The binder covers a surface of strands and loops on a subtilisin-like serine protease from Methanosarcina, where hydrophobic side chains lie among polar and charged ones. The binder is an antibody Fv, and the target sequence may represent just one domain of the protease. All structures and binding effects described here were computed, not measured.

Target: MAKSVIVELRAPANFSMQEALDSDVAKLPGFKIDPECGPVPVSPSKETVKNLEIENEKVFLIRGTVEEEKEEELKRLPDVLKVWNDTQIEPF

Starting design: VH: QITLKESGPTLVKPTQTLTLTCTFSGFPFSTDTVSISWIRQPPGKALEWLASIWSDDTKLNNPSLKSRLTVTKDTSKNQVVLTMTNMDPVDTATYYCARFEFTIDLGPTDEIWGQGTLVTVSS VL: DIQMTQSPSSLSTSVGDRVTITCRASQDVNNWFAWYQQKPGKAPKLLIYAADKLQSGVASRFSGSGSGTDFTFTISSLQPEDVATYFCQQNLFVLMTFGQGTKLEIK

Predicted complex (target, then binder):
């Protein structure tokens, strides 16, 4: 069973949308990126900046679906900060 | 000083395609986390988000309108263009372009709006 | 789609009174929630972001609270310049939906 999620992916400030599309998140078997909504770059929160001790980094919001049995693996991928349930967009 | 200005026709007939241009200045539209968004407001009604575009050409459209909307940019002209097909009298509204910077977990923490342009759809 | 139910739709009160406006989201939006002020003929102005954080340059009499589905906007002491329409907005992951607005007047 798949569920809709939003993944917060930490990235270097010079990371492009294409590099996010080539990430370990995007390549995880059992995860599918929303074909109508590419990775969206946002500024990290003040708490995220403090906890990561980073400078000149950004966060990508990646919408997609994950097979339920793969959700914990997704959360453990390098640079994955959070995985949220996505209730705004139906599964695709 | 950051400014945005909407331009385009103020009167459109039903079924025609609307093309609106947002011309901006005072920032390079090269910061990846900044978007230019289109938002409309029918007279006396709520604001409705239409579409957003980022400098890396990432785009989001309102799902309820996605088949009618196209957003593009021309960074050499400091412009973002909205195209909306099959206009109807219910689409009569003030159309705004706005600059947002989103911070994760906080939403829009910096925002600047254009003055808006009224587009009337009637025969 | 996330619907925003804002109440009251209009409110008339006196200078110096406490004003309370509420908004309910049809789904959990955590703290991804904002309040806007709009005066006639003007673009909206962001007052409160992240449910409870005051935007730079906004008077301290404005405040917000809540999380999840239930949110409250407060003006601690109404001033004449606060006559406007106030909108709530959810912005969960950059998608935006606005409430229908509360028209605030001074009686």
């Amino acid at each position: 069973m798949a569920k809709s999620v939003i993944v917060e992916l930490r990235a270097p400030a010079n990371f492009s949308m294409q590099e996010a599309l080539d990430s370990d998140v995007a390549k995880l078997p059992g995860f599918k990126i929303d074909p109508e909504c590419g990775p969206v770059p946002v500024s990290p929160s003040k708490e995220t900046v403090k906890n990561l001790e980073i400078e000149n980094e950004k966060v990508f919001l990646i919408r997609g679906t994950v097979e339920e049995e793969k959700e914990e693996e997704l959360k453990r991928l390098p640079d994955v900060l959070k995985v949220w349930n996505d209730t705004q967009i139906e599964p695709f | 000083q950051i400014t945005l200005k909407e331009s385009g026709p103020t009167l459109v007939k039903p079924t025609q395609t609307l093309t609106l241009t947002c011309t901006f200045s005072g920032f390079p539209f090269s910061t990846d986390t900044v978007s230019i968004s289109w938002i409309r407001q029918p007279p006396g009604k709520a604001l409705e988000w239409l579409a957003s575009i980022w400098s890396d050409d990432t785009k989001l459209n309102n799902p309820s309108l996605k088949s009618r909307l196209t957003v593009t940019k021309d960074t050499s002209k400091n412009q973002v263009v909205l195209t909306m097909t099959n206009m109807d009298p219910v689409d009569t509204a003030t159309y705004y372009c706005a600059r947002f910077e989103f911070t994760i977990d906080l939403g829009p923490t910096d925002e600047i709006w254009g003055q808006g342009t009224l587009v009337t759809v009637s025969s | 789609d996330i619907q925003m139910t804002q109440s009251p739709s209009s409110l008339s009160t006196s200078v110096g009174d406490r004003v309370t406006i509420t908004c309910r989201a049809s789904q959990d939006v955590n703290n991804w929630f904002a309040w806007y002020q709009q005066k006639p003929g003007k673009a909206p102005k962001l007052l409160i972001y992240a449910a409870d954080k005051l935007q730079s340059g906004v008077a301290s009499r404005f405040s917000g609270s809540g999380s999840g589905t239930d949110f409250t906007f407060t003006i601690s002491s109404l001033q004449p310049e606060d006559v406007a329409t106030y909108f709530c907005q959810q912005n969960l992951f950059v998608l935006m939906t606005f409430g229908q607005g509360t028209k605030l007047e001074i009686k």

Numbering runs sequentially along each chain rather than following an antibody scheme. Binder residues are labelled heavy or light, and all others belong to the target. Each step was compared with the current lead, the best design up to that point.

## Step 1: heavy T31N

Heavy T31, in CDR-H1, had no lasting contact with the target. With asparagine there, predicted affinity held level, and the starting design remained the current lead. The new residue also failed to engage the target, which probably explains the indifference.

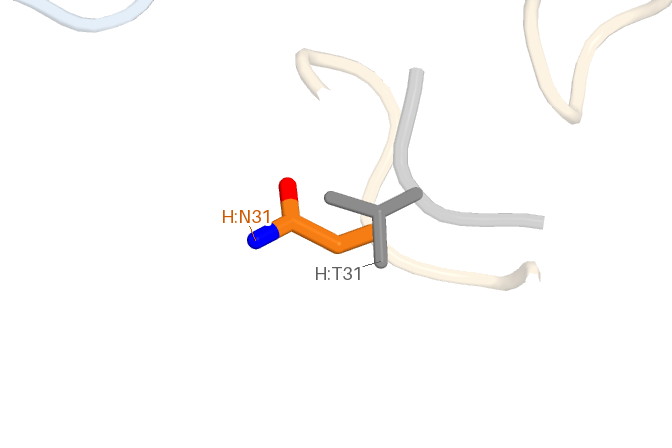
Heavy T31N is shown with the old side chain gray and the new one orange, while target residues, blue in other close-ups, are too distant to appear. In every panel, a dashed line is a polar contact in that particular model; only those that persist from model to model count as bonds in the text.

## Step 2: light N30Y

In CDR-L1, light N30 only grazed W84. Predicted affinity rose with tyrosine, and the edit was carried forward. Light Y30 lay against W84 and hydrogen-bonded to the N85 backbone, suggesting that its longer, aromatic side chain spanned a gap that asparagine could not. Neighbouring contacts shifted too: light L92 gained I6, while light F93 left W84.

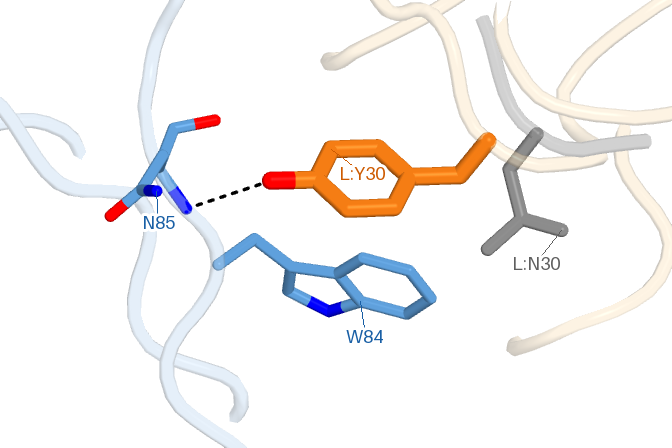
Light N30Y is shown with target W84 and N85.

## Step 3: light F93W

Light F93, in CDR-L3, sat in a largely hydrophobic patch formed by I6, C37, V40, L61 and R63. When it became tryptophan, predicted affinity fell. The larger ring kept I6 but otherwise met W84 and I89, so it probably did not fit where phenylalanine had.

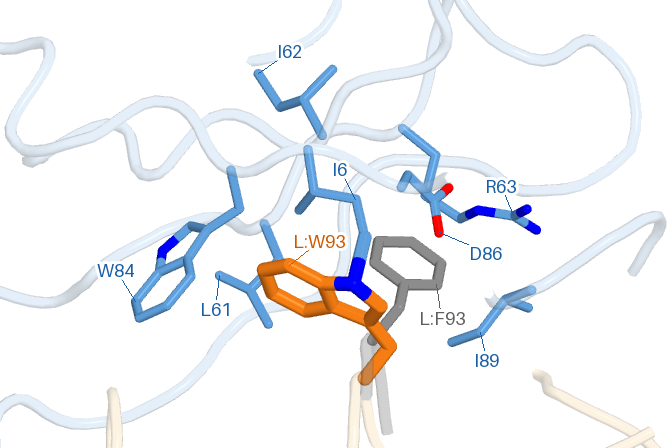
Light F93W is shown with target I6, L61, R63, W84 and I89.

## Step 4: light F93D

Aspartate replaced the same light F93 ring that rested on I6, C37, V40, L61 and R63. Predicted affinity fell sharply. No reliable bound arrangement emerged, so there were no new contacts to interpret. A plausible cause is the cost of putting a charge against hydrophobic residues, even with the positive R63 nearby.

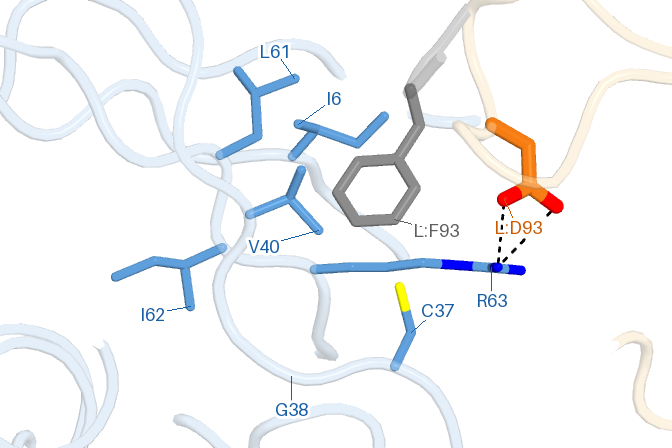
Light F93D is shown with target I6, C37, V40, L61 and R63.

## Step 5: heavy L60W

Heavy L60, in CDR-H2, leaned on C37 and V40. Tryptophan brought a fall in predicted affinity. It kept both partners, reached R63 and hydrogen-bonded to the G38 backbone, but heavy T58 lost P41 and light L92 lost I6, among other shifts. Its bulk may have disturbed the surrounding fit.

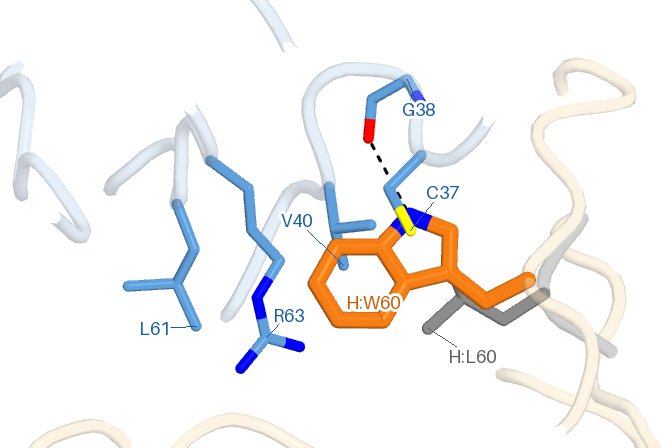
Heavy L60W is shown with target C37, G38, V40 and R63.

## Step 6: light Y30V

Valine took the place of light Y30, which touched W84 and bonded to the N85 backbone. Predicted affinity fell, so tyrosine stayed. The short side chain made no persistent target contact, supporting the idea that this position needs reach. The ring and hydroxyl went together, leaving their separate contributions unknown.

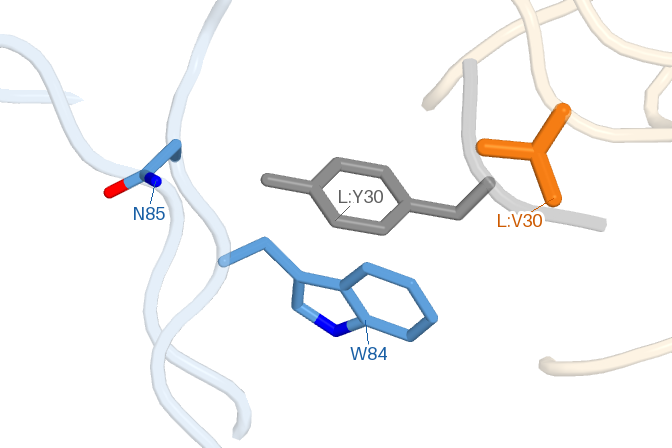
Light Y30V is shown with target W84 and N85.

## Step 7: heavy T103Y

Heavy T103, in CDR-H3, skimmed the target loop from S43 to K46. Tyrosine left predicted affinity about the same and was not kept. It rested more fully on S43, S45 and K46, but these polar residues may offer an aromatic ring little reward.

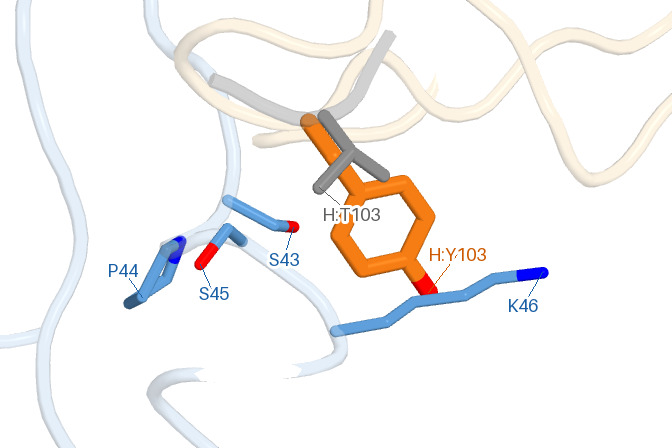
Heavy T103Y is shown with target S43, P44, S45 and K46.

## Step 8: light L95T

Light L95, in CDR-L3, lay against Q88. Predicted affinity hardly moved with threonine, and the current lead stood. The smaller residue only brushed Q88, and light L92 lost its backbone hydrogen bond to that glutamine, suggesting that neither interaction mattered much.

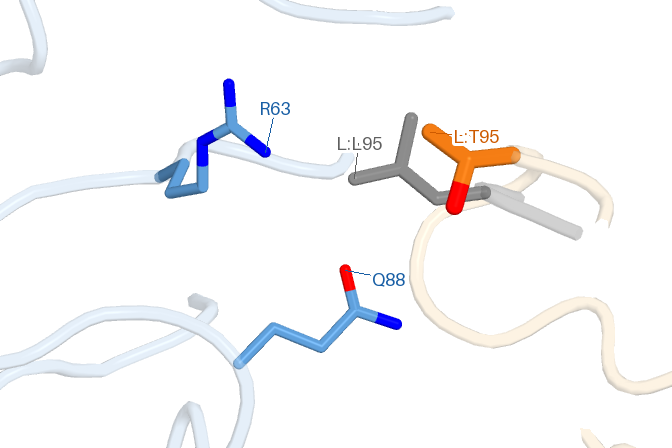
Light L95T is shown with target R63 and Q88.

## Step 9: heavy T33D

In CDR-H1, heavy T33 contacted P41, V42 and S43, with a hydrogen bond to the serine. On changing it to aspartate, predicted affinity fell. The V42 and S43 interactions survived, but this position lost P41. Threonine's methyl group probably suits the proline and valine better than a carboxylate, which prefers water.

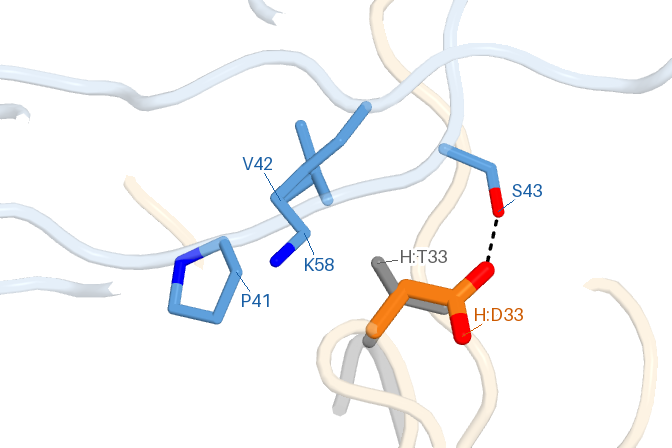
Heavy T33D is shown with target P41, V42, S43 and K58.

## Step 10: light F93I

This edit put isoleucine where light F93 spanned I6, C37, V40, L61 and R63. Predicted affinity fell. Only I6 remained in contact, so hydrophobic character alone appeared insufficient without the length and flat face of the ring.

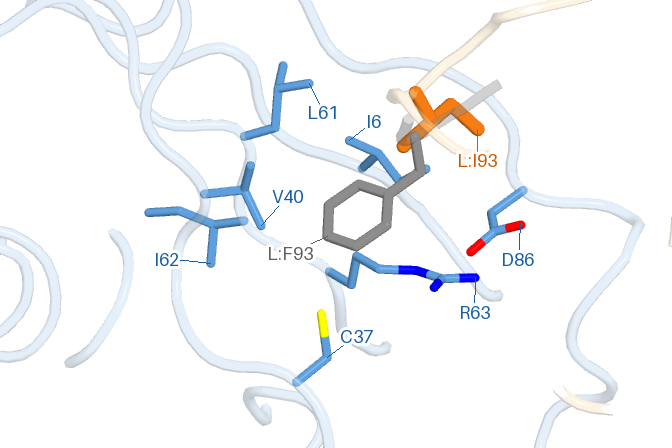
Light F93I is shown with target I6, C37, V40, L61 and R63.

## Step 11: light Q90N

Light Q90, in CDR-L3, made only glancing contact with Q88 in the current lead. Shortening it to asparagine left predicted affinity essentially unchanged, and glutamine was retained. The contact faded, apparently having been too marginal to miss.

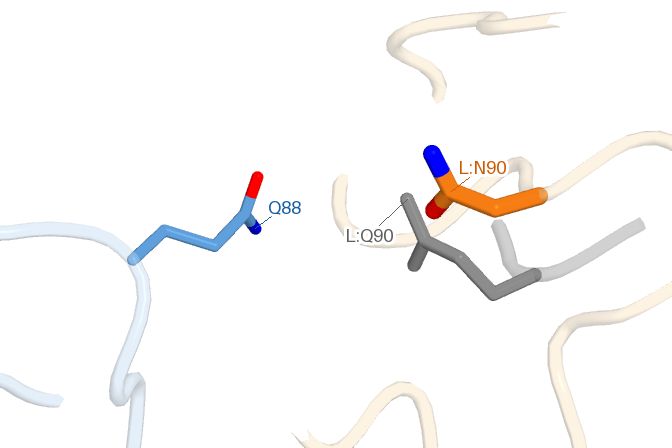
Light Q90N is shown with target Q88.

## Step 12: light F93Y

Tyrosine added a hydroxyl to the light F93 ring amid I6, C37, V40, L61 and R63. The result was a fall in predicted affinity. All those partners remained and a hydrogen bond to the G38 backbone formed, although light L92 lost its packing against Q88. The contacts do not readily explain the fall, but removing the hydroxyl from water may have cost more than the bond returned.

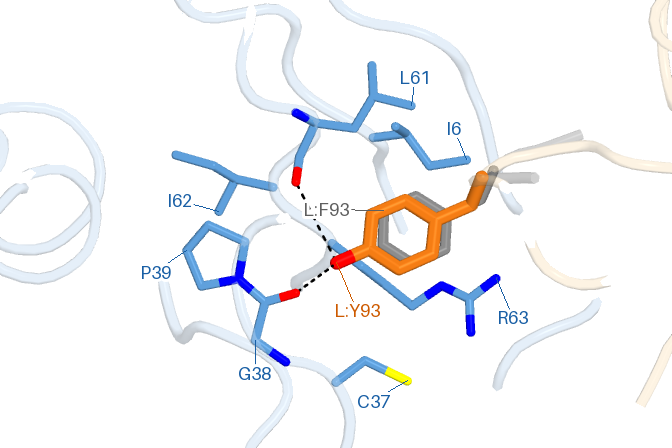
Light F93Y is shown with target I6, C37, G38, L61 and R63.

## Step 13: light V29I

Light V29, in CDR-L1, had no regular partner on the target. Predicted affinity stayed level with isoleucine, which was not adopted. It likewise made no lasting contact, while Q88 traded light L95 for light Q27, seemingly an even exchange.

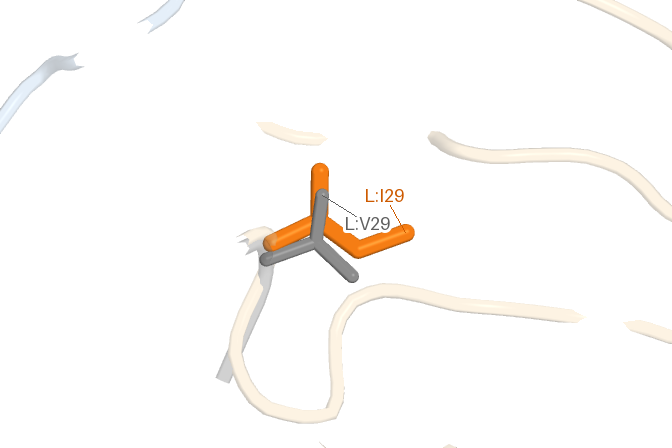
Light V29I is shown with no target residue near enough to draw.

## Step 14: heavy L60Y

Tyrosine replaced heavy L60 against C37 and V40. Predicted affinity fell, and leucine stayed. Like tryptophan, tyrosine kept both contacts and bonded to the G38 backbone, while heavy T58 lost P41. The shared pattern suggests that a large aromatic residue here unsettles neighbouring packing.

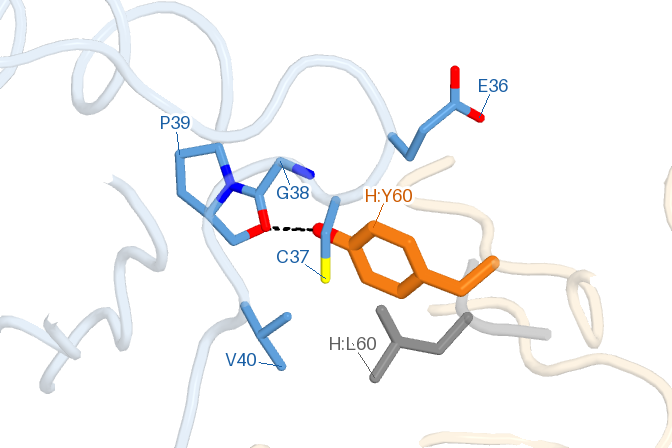
Heavy L60Y is shown with target C37, G38 and V40.

## Step 15: heavy D32S

Heavy D32, in CDR-H1, lay against K58 and formed a salt bridge with it. With serine, predicted affinity rose, and this variant became the current lead. Heavy S32 hydrogen-bonded to K58, and across the interface light Q27 gained a bond to D86 while other light-chain contacts lapsed. The cause is not clear from these changes, though a small neutral group may engage the lysine at a lower cost in lost hydration.

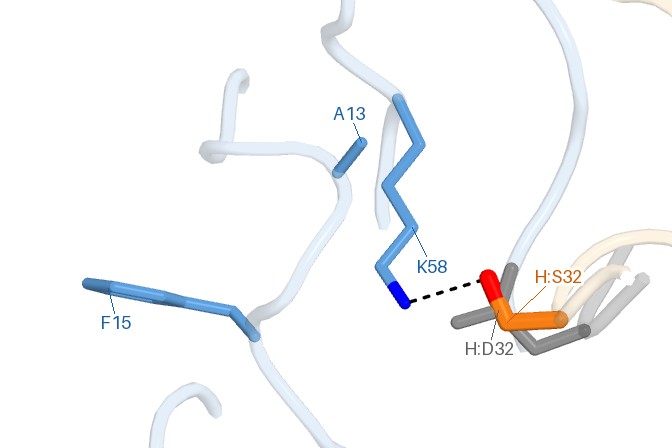
Heavy D32S is shown with target A13, F15 and K58.

## Step 16: heavy I104V

Heavy I104, in CDR-H3, touched E8, V42, P44, V59 and L61, and its backbone hydrogen-bonded to that of S43. Predicted affinity rose when it was trimmed to valine, and the edit joined the current lead. Heavy V104 kept the backbone bond along with E8, P44 and V59, gave up V42 and L61, and gained S45. The smaller side chain may have let the two loops settle together more comfortably.

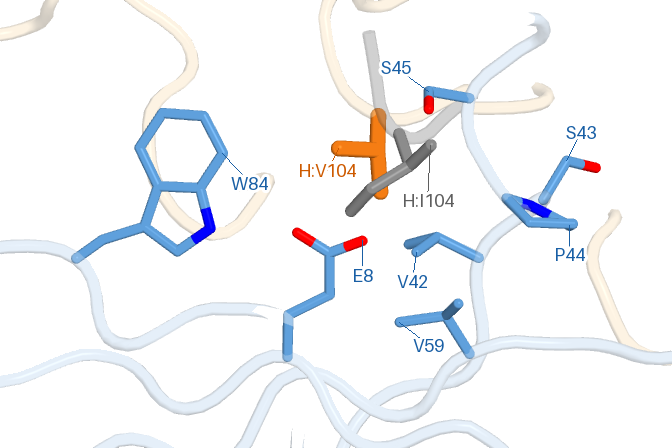
Heavy I104V is shown with target E8, V42, S43, P44, S45 and V59.

## Step 17: light D28N

Light D28, in CDR-L1, was just within reach of I89. Asparagine made no appreciable difference to predicted affinity and was not carried forward. Its contact was equally faint, although light T69 now met I89. The charge here seemed to matter little.

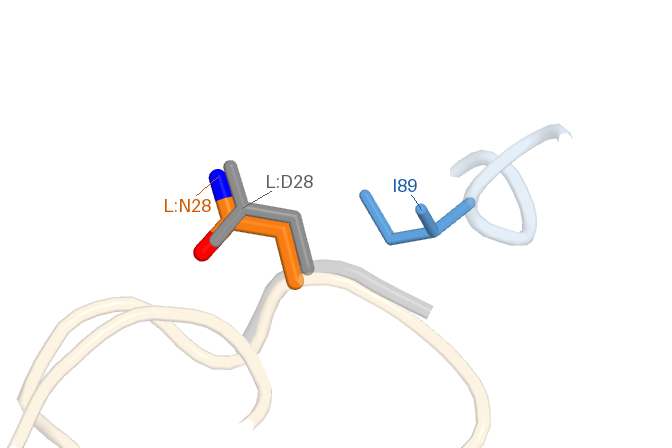
Light D28N is shown with target I89.

## The final design and what the target favors

The best design overall carried light N30Y + heavy D32S + heavy I104V. Its predicted affinity was far above that of the start, and its interface was modelled with moderate confidence.

Final design: VH: QITLKESGPTLVKPTQTLTLTCTFSGFPFSTSTVSISWIRQPPGKALEWLASIWSDDTKLNNPSLKSRLTVTKDTSKNQVVLTMTNMDPVDTATYYCARFEFTVDLGPTDEIWGQGTLVTVSS VL: DIQMTQSPSSLSTSVGDRVTITCRASQDVYNWFAWYQQKPGKAPKLLIYAADKLQSGVASRFSGSGSGTDFTFTISSLQPEDVATYFCQQNLFVLMTFGQGTKLEIK

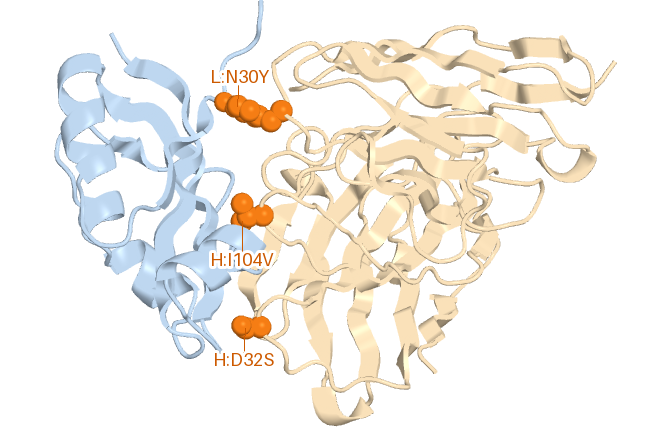
The final complex is shown with the target pale blue, the binder pale orange and the side chains that differ from the start as orange spheres.

The predictions favor phenylalanine at light 93, against the patch of I6, C37, V40, L61 and R63, and tyrosine at light 30, reaching W84 and the N85 backbone. At the heavy positions that responded to edits, they favor modest, uncharged side chains: leucine at heavy 60 against C37 and V40, threonine at heavy 33 beside P41 and V42, serine at heavy 32 facing K58, and valine at heavy 104 near P44. Heavy W54 on V40 and P41, and the backbone bonds from heavy 102 and heavy 104 to S43, were present in both the starting and final models, though their importance was not tested directly.

The predictions argue against aspartate beside hydrophobic surface, smaller aliphatic replacements for the rings at light 30 and light 93, and extra bulk at heavy 60 or light 93. They also caution against judging an edit by added hydrogen bonds, since every variant that gained one to the G38 backbone fell in predicted affinity.